Biochemist: The target is a flavoprotein from Actinomycetes, with this sequence: MNDQGAPVLYAIVTGSPVARDVGRLVDLAQAAGWDVCVIASPYGRRFIGADALEAKTGHPVRSEYKDPGTPDVLPPAEAMVVAPITCNSLGKWAAGISDTLPLGLLVEAVGKRLPVVAVPSSNRAQISFPAIQDAIRKLSDWGVTMLIGDDVYPQPEPGAGGNAHLFPWHLAWQAVLSHPWRAAS

The starting minibinder is: SEESREYREKKRKFIEKGEALLAKRRAAPPTAETSREFVKEVKELLKEAPSNDPLAKDILSYAEAPASDPELVELKARHLEGMLEFYIEQLKR

A model of the two together, with the target as the first chain:
């Protein structure tokens, strides 16, 4: 809840070109009366228009922890969506690495049993790598809703043009609303 | 007011047509041909959206995105079905 009683979504992007379209997720959540904070990994920040997203959400895009002694300005989240999530970020998250603000939030969210929805965007070869499949399975076992599979979003072949225009922002939002751990539902 | 009543009537008609379109979609076999038909029908329906809101624009943009492979057209139609249903539920609030 923010200071006006609206539920808060953290919309977390990592380093994939699909991140440029995160405004679609913001539109869906805001239409439902949610406040949205966009958080970007260092590489993910390169794909988004941070000023435009701040204008849309009323919150600056966060990428880094605040300096010591600075008040925490992020309102508490009711749910998180990490979309897109790269294989690099999946591997770090499943290993408990929290060396960036997005990973710290994601590791903490699992520990709090906060609803989290993750939507991978990579390529077919990388997503198939056994360590990445193991990371996905672990995160799913720990309560993360993983939106993966050709019936959700087909990962392109390496080097092929992507299907970014078909990225399932609406399924990510619907998965938040139906997540088993939503306390307010 | 007359303006408020006109908006509510436009919204009611859109919801009614949208629900009929969803029912027609769900009754049809999910083939590439029926998927292309549904995508076209969603685009036409959105011309009658009760307002120029961001959700209606997002659905239209998704419907207009290219998808030439039969499997991509089928996926696109499936996603549009969910998007339209969500939008209609938002309008009913």
């Amino acid at each position: 809840m923010n200071d006006q009683g609206a539920p808060v979504l953290y919309a977390i992007v990592t380093g994939s070109p699909v991140a440029r379209d995160v405004g679609r997720l913001v539109d869906l959540a805001q239409a439902a009366g949610w406040d949205v904070c966009v958080i970007a990994s260092p590489y993910g920040r390169r794909f988004i228009g941070a000023d435009a997203l701040e204008a849309k959400t009323g919150h600056p895009v966060r990428s880094e922890y605040k300096d010591p002694g600075t008040p925490d300005v992020l309102p508490p989240a009711e749910a998180m969506v990490v979309a897109p999530i790269t294989c690099n970020s999946l591997g770090k998250w499943a290993a408990g690495i929290s060396d960036t603000l997005p990973l710290g939030l994601l590791v903490e969210a699992v520990g709090k049993r906060l609803p989290v929805v993750a939507v991978p965007s990579s390529n077919r070869a990388q997503i198939s790598f056994p360590a990445i499949q193991d990371a996905i399975r672990k995160l799913s076992d720990w309560g993360v809703t993983m939106l993966i599979g050709d019936d959700v979003y087909p990962q392109p072949e390496p080097g092929a043009g992507g299907n970014a225009h078909l990225f399932p922002w609406h399924l990510a939002w619907q998965a938040v609303l139906s997540h088993p751990w939503r306390a307010a539902s | 007011s007359e303006e408020s009543r006109e908006y509510r009537e436009k919204k009611r008609k859109f919801i009614e047509k949208g629900e009929a379109l969803l029912a027609k979609r769900r009754a049809a076999p999910p083939t590439a041909e029926t998927s292309r038909e549904f995508v076209k029908e969603v685009k036409e329906l959105l011309k009658e959206a009760p307002s120029n809101d961001p959700l209606a624009k997002d659905i239209l943009s998704y419907a207009e995105a290219p998808a030439s492979d039969p499997e991509l057209v089928e996926l696109k139609a499936r996603h549009l079905e969910g998007m339209l249903e969500f939008y209609i539920e938002q309008l009913k609030r």

Structural biologist: Every structure and binding outcome here is a computed prediction, and none is measured.

Biochemist: What happens to binding if we make the edit H79S in the binder?

Structural biologist: Predicted binding gets far weaker. H79, on helix 4, hydrogen-bonds to the backbone of target V152 and rests against P168, H170 and L171. With serine, the binder cannot be placed reliably, probably because so short a side chain cannot span that site. The starting design remains our incumbent, the best so far.

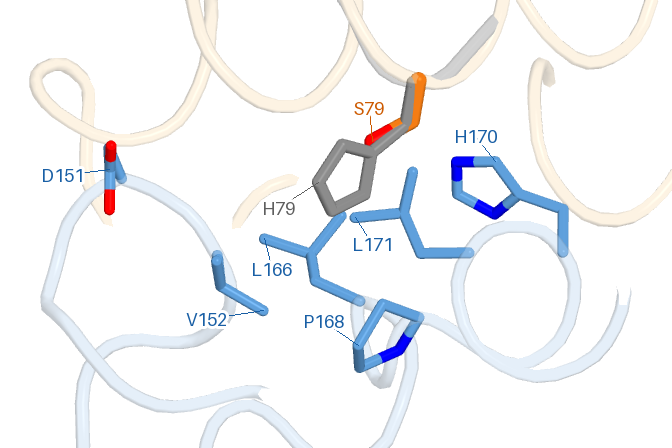
H79S laid onto the earlier pose, with the old side chain gray, the new one orange, and target residues including V152, P168 and H170 blue. Each close-up shows one of several predicted models, with close polar atoms joined by dashes; only those that persist from model to model count as bonds in the text.

Biochemist: Compared with the incumbent, does the E9R variant have improved binding?

Structural biologist: Yes, predicted binding improves, and it becomes the incumbent. Position 9 is on binder helix 1, where neither glutamate nor arginine keeps in touch with the target. The edit turns a negative charge positive, but the contacts do not explain the gain.

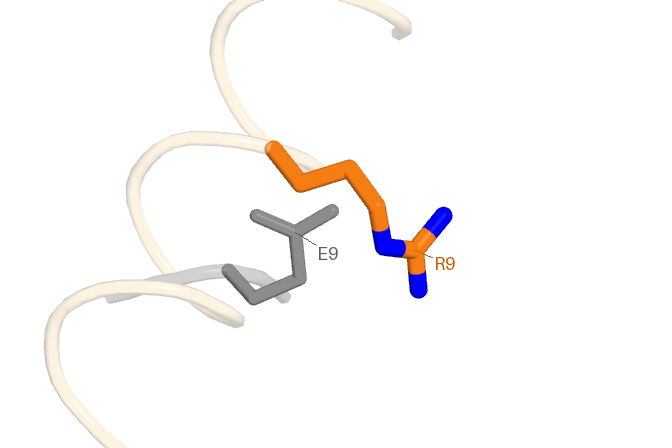
E9R, with no target residue near enough to be drawn.

Biochemist: Is the variant with P54I, R78D and F86W going to bind worse?

Structural biologist: No, it is predicted to bind about equally, so the incumbent stays. On binder helix 3, I54 keeps proline's contact with target A31 and adds D27. On helix 4, D78 loses arginine's faint contact with target D150 and D151, while W86 still meets target Q174 but leaves L177. These changes may offset one another, or each may matter little.

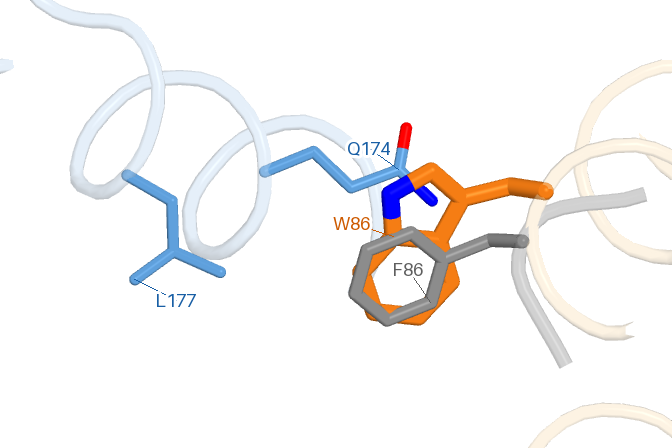
F86W beside target Q174 and L177.

Biochemist: If A65Y were the only difference from the incumbent, would binding remain the same?

Structural biologist: No, it is predicted to fall sharply. A65 sits in the binder loop between helices 3 and 4, against target H165. Tyrosine leaves no dependable bound arrangement, suggesting that a spot suited to a methyl group cannot take a large ring. We keep alanine.

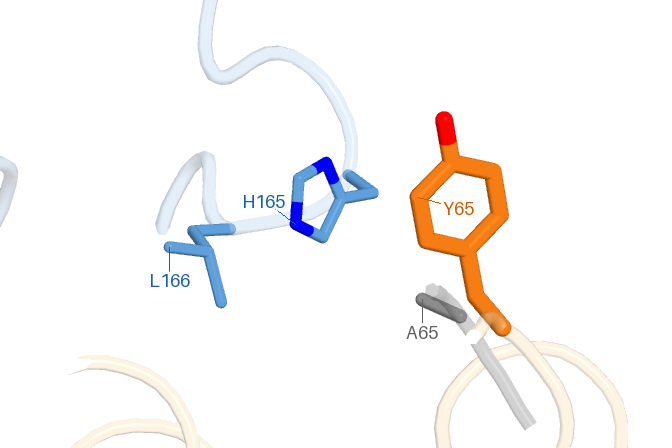
A65Y with target H165 and L166.

Biochemist: What happens if we go with P66A, next door?

Structural biologist: Modelled binding gets much weaker, and the edit is dropped. Binder P66 also leans on target H165, and with alanine the complex becomes uncertain. Proline's ring restricts the backbone, so it may hold this loop in a shape that fits the target.

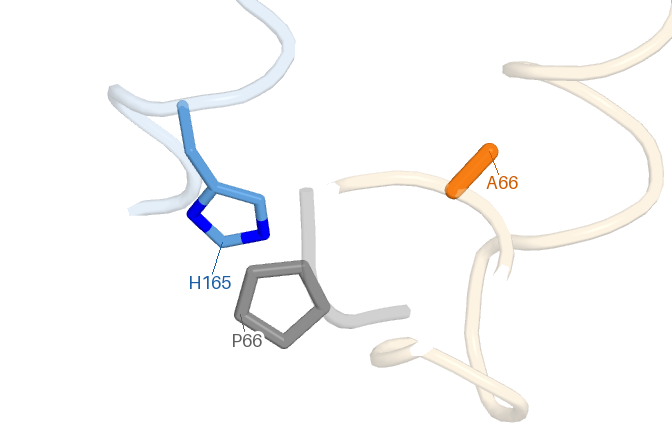
P66A overlaid on the earlier pose, beside target H165.

Biochemist: Does the P66I variant improve on the incumbent?

Structural biologist: No, predicted binding declines steeply, so proline stays. Isoleucine offers more nonpolar surface than alanine to replace proline's contact with target H165, yet no convincing placement emerges. Hydrophobic bulk alone seems insufficient.

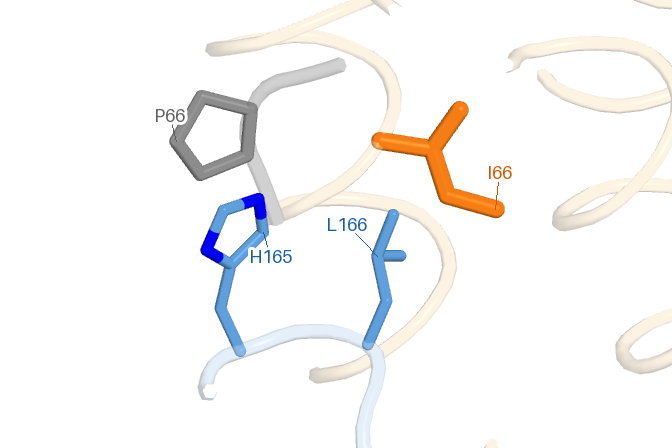
P66I overlaid on the earlier pose, with target H165 and L166.

Biochemist: Is the P66T variant going to bind worse?

Structural biologist: Yes, far worse in the prediction, and it is set aside. Threonine brings a hydroxyl to where proline meets target H165, but the binder has no clear position on the target. A polar group apparently cannot stand in for the ring either.

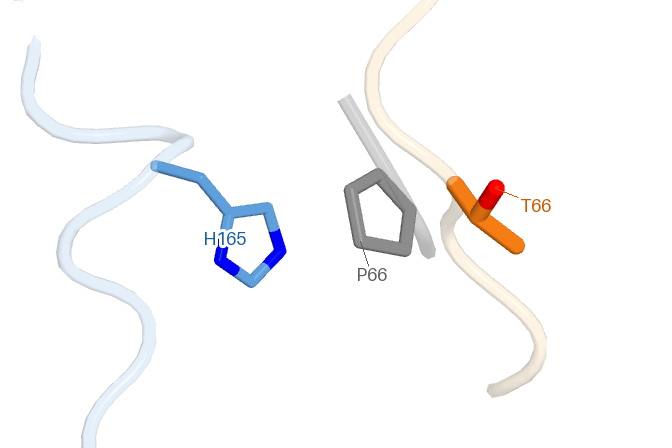
P66T overlaid on the earlier pose, next to target H165.

Biochemist: If S61E were the only difference, would binding remain the same?

Structural biologist: No, it is predicted to increase greatly. S61, on binder helix 3, only grazes target R24. Glutamate is longer and negatively charged, and forms a salt bridge with that arginine, the likely source of the gain. Nearby contacts shift too: binder L55 gains target D27 and A31, and binder D58 gains target R24. Meanwhile binder P54, D58 and Y62 lose target A31, L28 and H170, respectively. The incumbent now carries E9R and S61E.

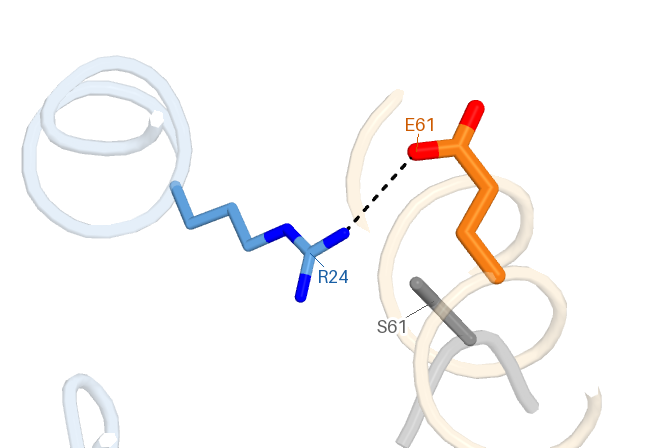
S61E with target R24.

Biochemist: What happens to binding with M83L?

Structural biologist: Nothing really; the prediction is roughly unchanged, and we keep methionine. Either side chain lies against target H170 from binder helix 4, so similar nonpolar bulk seems to serve. Elsewhere, binder R78 gains a hydrogen bond to the backbone of target D151, binder Y62 loses its bond to target L166, and binder L55 leaves target D27 and A31.

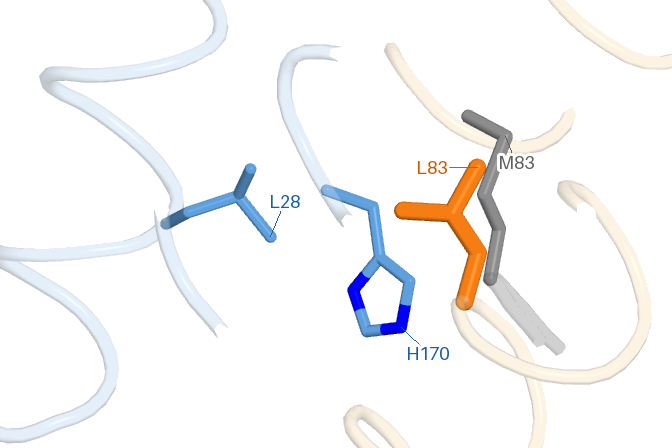
M83L with target L28 and H170.

Biochemist: Against the incumbent, does H79Q improve binding?

Structural biologist: No, predicted binding is on a par, so the edit is not adopted here. Glutamine preserves the hydrogen bond to the backbone of target V152 and the contacts with P168 and H170, though not L171. It also bonds to the backbone of target L166, which binder Y62 stops doing, and through its own backbone to target H170. Unlike serine, glutamine has roughly histidine's reach and similar hydrogen-bonding ability, which may be why it is tolerated.

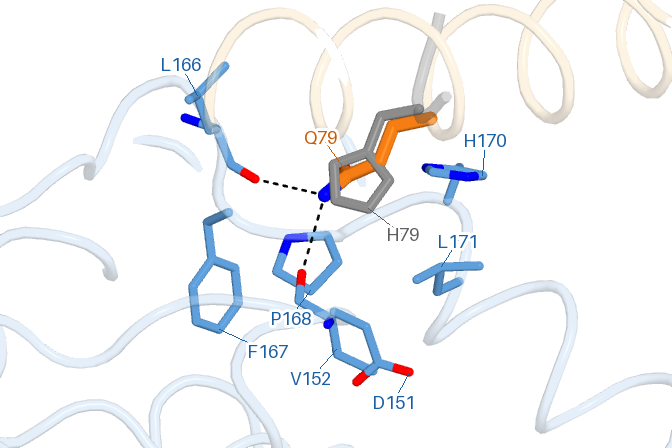
H79Q among target residues including V152, L166, P168 and H170.

Biochemist: Is the F86Y variant going to bind worse?

Structural biologist: No, about equally in the prediction. In the incumbent, F86 nestles against target L28 and W173. Tyrosine does the same and adds hydrogen bonds to W173 and the L28 backbone. Binder P66 also settles against target H165, and binder R78 bonds to the backbone of target D151. The new bonds may only repay the cost of taking polar groups out of water. Phenylalanine stays.

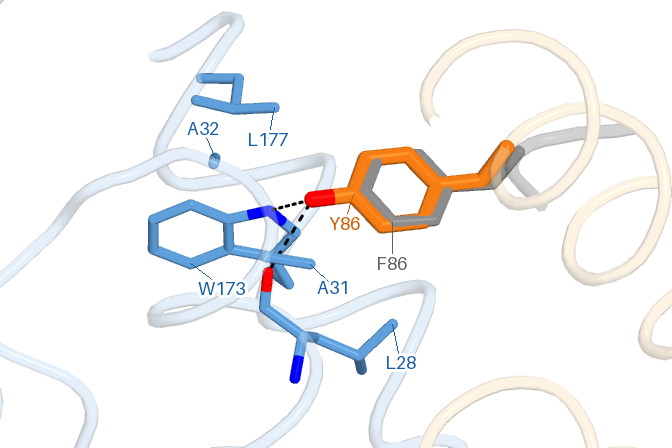
F86Y with target residues including L28, A31 and W173.

Biochemist: If Y62S, K76A and Q90I were the only differences, would binding remain the same?

Structural biologist: No, it is expected to drop sharply, and the incumbent stands. There, Y62 on helix 3 touches target L166 and hydrogen-bonds to its backbone. On binder helix 4, K76 also lies against L166, and Q90 bonds to the backbone of target A31. The variant yields no trustworthy complex. Shortening both side chains around L166 may remove too much support, but no single edit can be blamed.

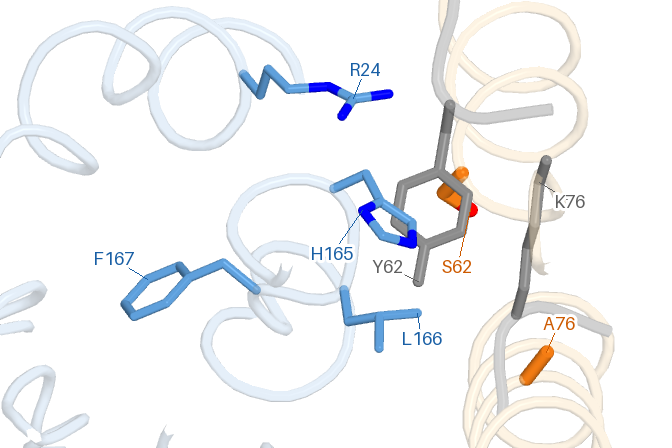
Y62S and K76A with target R24, H165, L166 and F167.

Biochemist: What happens if we go with D58Y?

Structural biologist: Predicted binding gets weaker, so aspartate stays. D58, on binder helix 3, rests against target R24 and near the like charge of target D27. Tyrosine removes that pairing, keeps R24 and reaches target L28 and W169. However, binder L55 loses target D27 and A31, and binder F86 loses target L28. The large ring may make its contacts at its neighbours' expense.

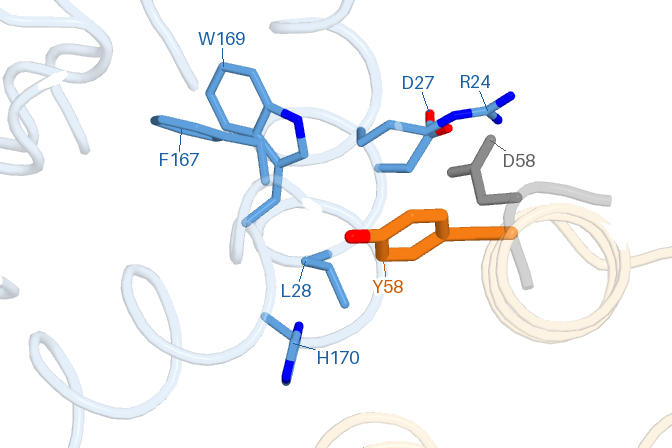
D58Y with target residues including R24, D27, L28 and W169.

Biochemist: Does the variant with P54A, K76Q and H79K bind better than the incumbent?

Structural biologist: No, predicted binding declines severely, and none of these edits is kept. In the incumbent, P54 touches target D27, K76 meets target L166, and H79 fills the site by target V152 and P168. The variant cannot be positioned with confidence. A flexible, charged lysine may suit histidine's site poorly, though the other edits could be responsible too.

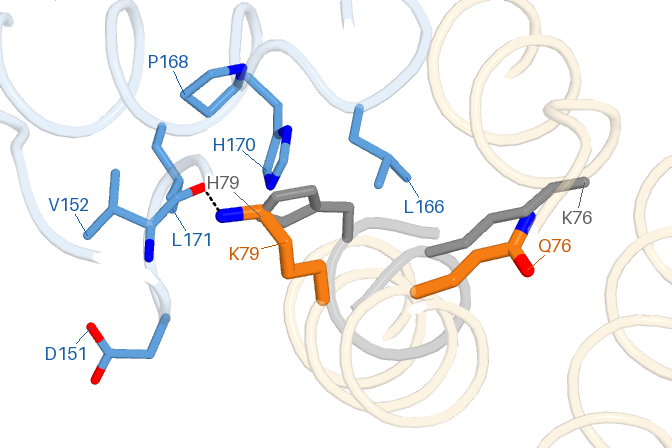
H79K and K76Q with target residues including V152, L166, P168 and H170.

Biochemist: Is the variant with L55I, P66L and F86W going to bind worse?

Structural biologist: Yes, it is predicted to be far worse, and the incumbent holds. The edited positions keep their contacts: I55 with target D27, L28 and A31, the L66 backbone with target H165, and W86 with target L28 and W173, now joined by H170. Binder G82 gains a backbone hydrogen bond to H170, while binder H79 no longer rests on that residue and binder Y62 loses its bond to target L166. These shifts hardly explain so large a fall. Losing proline is a plausible cause given the earlier variants, but it is not isolated here.

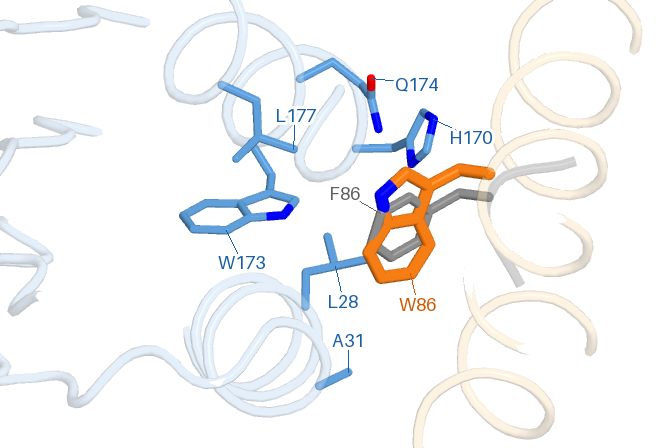
F86W with target residues including L28, H170 and W173.

Biochemist: With P66V as the only difference, would binding remain the same?

Structural biologist: No, computed binding decreases greatly, so we retain proline. The backbone of binder P66 hydrogen-bonds to target H165, and with valine no reliable binding mode appears. Valine has a backbone carbonyl too and is close to proline in size, which again points to loop shape as the likely requirement.

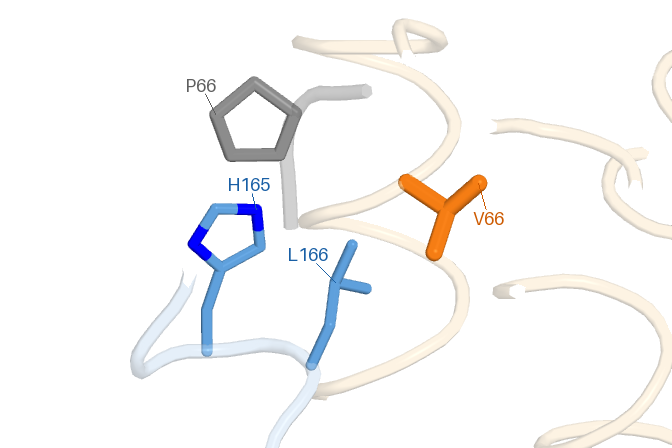
P66V overlaid on the earlier pose, with target H165 and L166.

Biochemist: What happens to binding if we combine Y62S, H79Q and Q90I?

Structural biologist: It is predicted to improve, and this variant becomes the incumbent. Binder S62 gives up tyrosine's hold on target L166 and hydrogen-bonds to target R24. Binder Q79 leaves histidine's partners to lie against L166 and bond to its backbone. Binder I90 trades a hydrogen bond for nonpolar contact with target A31. New hydrogen bonds also link the backbones of binder D58 and G82 to target R24 and H170, respectively, and binder R78 to the backbone of target D151.

Y62S and Q90I fare very badly alongside K76A, so context matters. Here K76 remains and glutamine may take over tyrosine's role at L166, but the gain belongs to the combination.

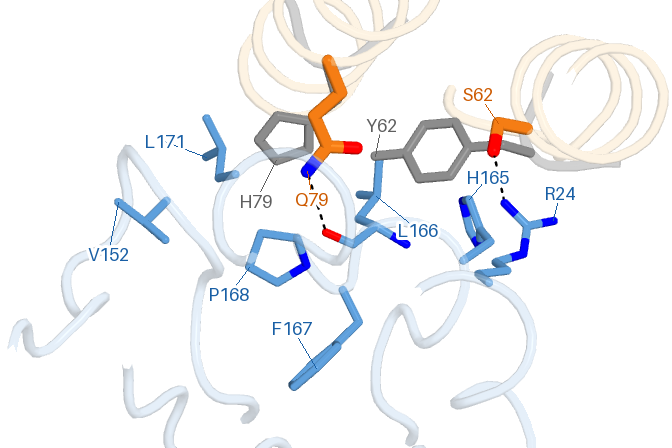
H79Q and Y62S with target residues including R24, V152 and L166.

Biochemist: Which design is best overall?

Structural biologist: That one, carrying E9R, S61E, Y62S, H79Q and Q90I. It has a confidently modelled interface and is predicted to bind far better than the start. Its sequence is: SEESREYRRKKRKFIEKGEALLAKRRAAPPTAETSREFVKEVKELLKEAPSNDPLAKDILESAEAPASDPELVELKARQLEGMLEFYIEILKR

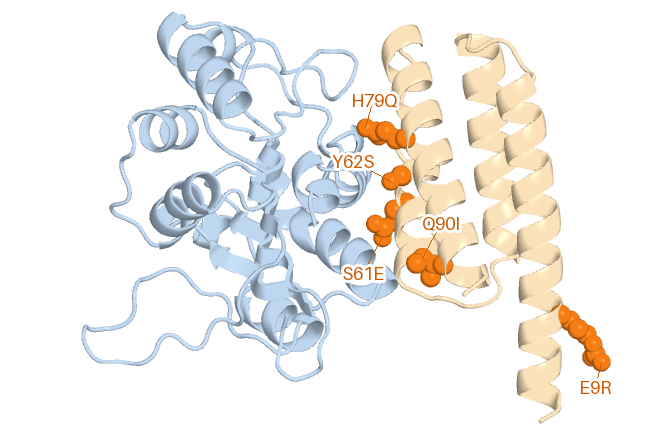
The whole final complex, with the target pale blue, the binder pale orange, and side chains that differ from the start as orange spheres.

Biochemist: So what does this target want from a binder?

Structural biologist: The predictions favor glutamate at binder position 61 to pair with target R24, the clearest gain from a single edit. They also favor arginine at 9, for reasons the contacts leave open. Nonpolar binder residues L55, M83, F86 and I90 cover the target patch of L28, A31, H170 and W173, with leucine tolerated at 83 and tyrosine at 86.

At the target's H165 and L166 loop, they favor a small alanine at binder position 65 and proline at 66, with binder L72, L75 and K76 gathered around L166. Position 79 suits a medium-sized hydrogen-bonding side chain, histidine or glutamine. Serine at 62 is supported only together with Q79 and I90, with K76 intact.

They disfavor replacing binder P66, putting a bulky tyrosine at 58 or 65, and shrinking 79 to serine. Changing K76 or placing lysine at 79 also looks risky, though that evidence comes only from combined edits.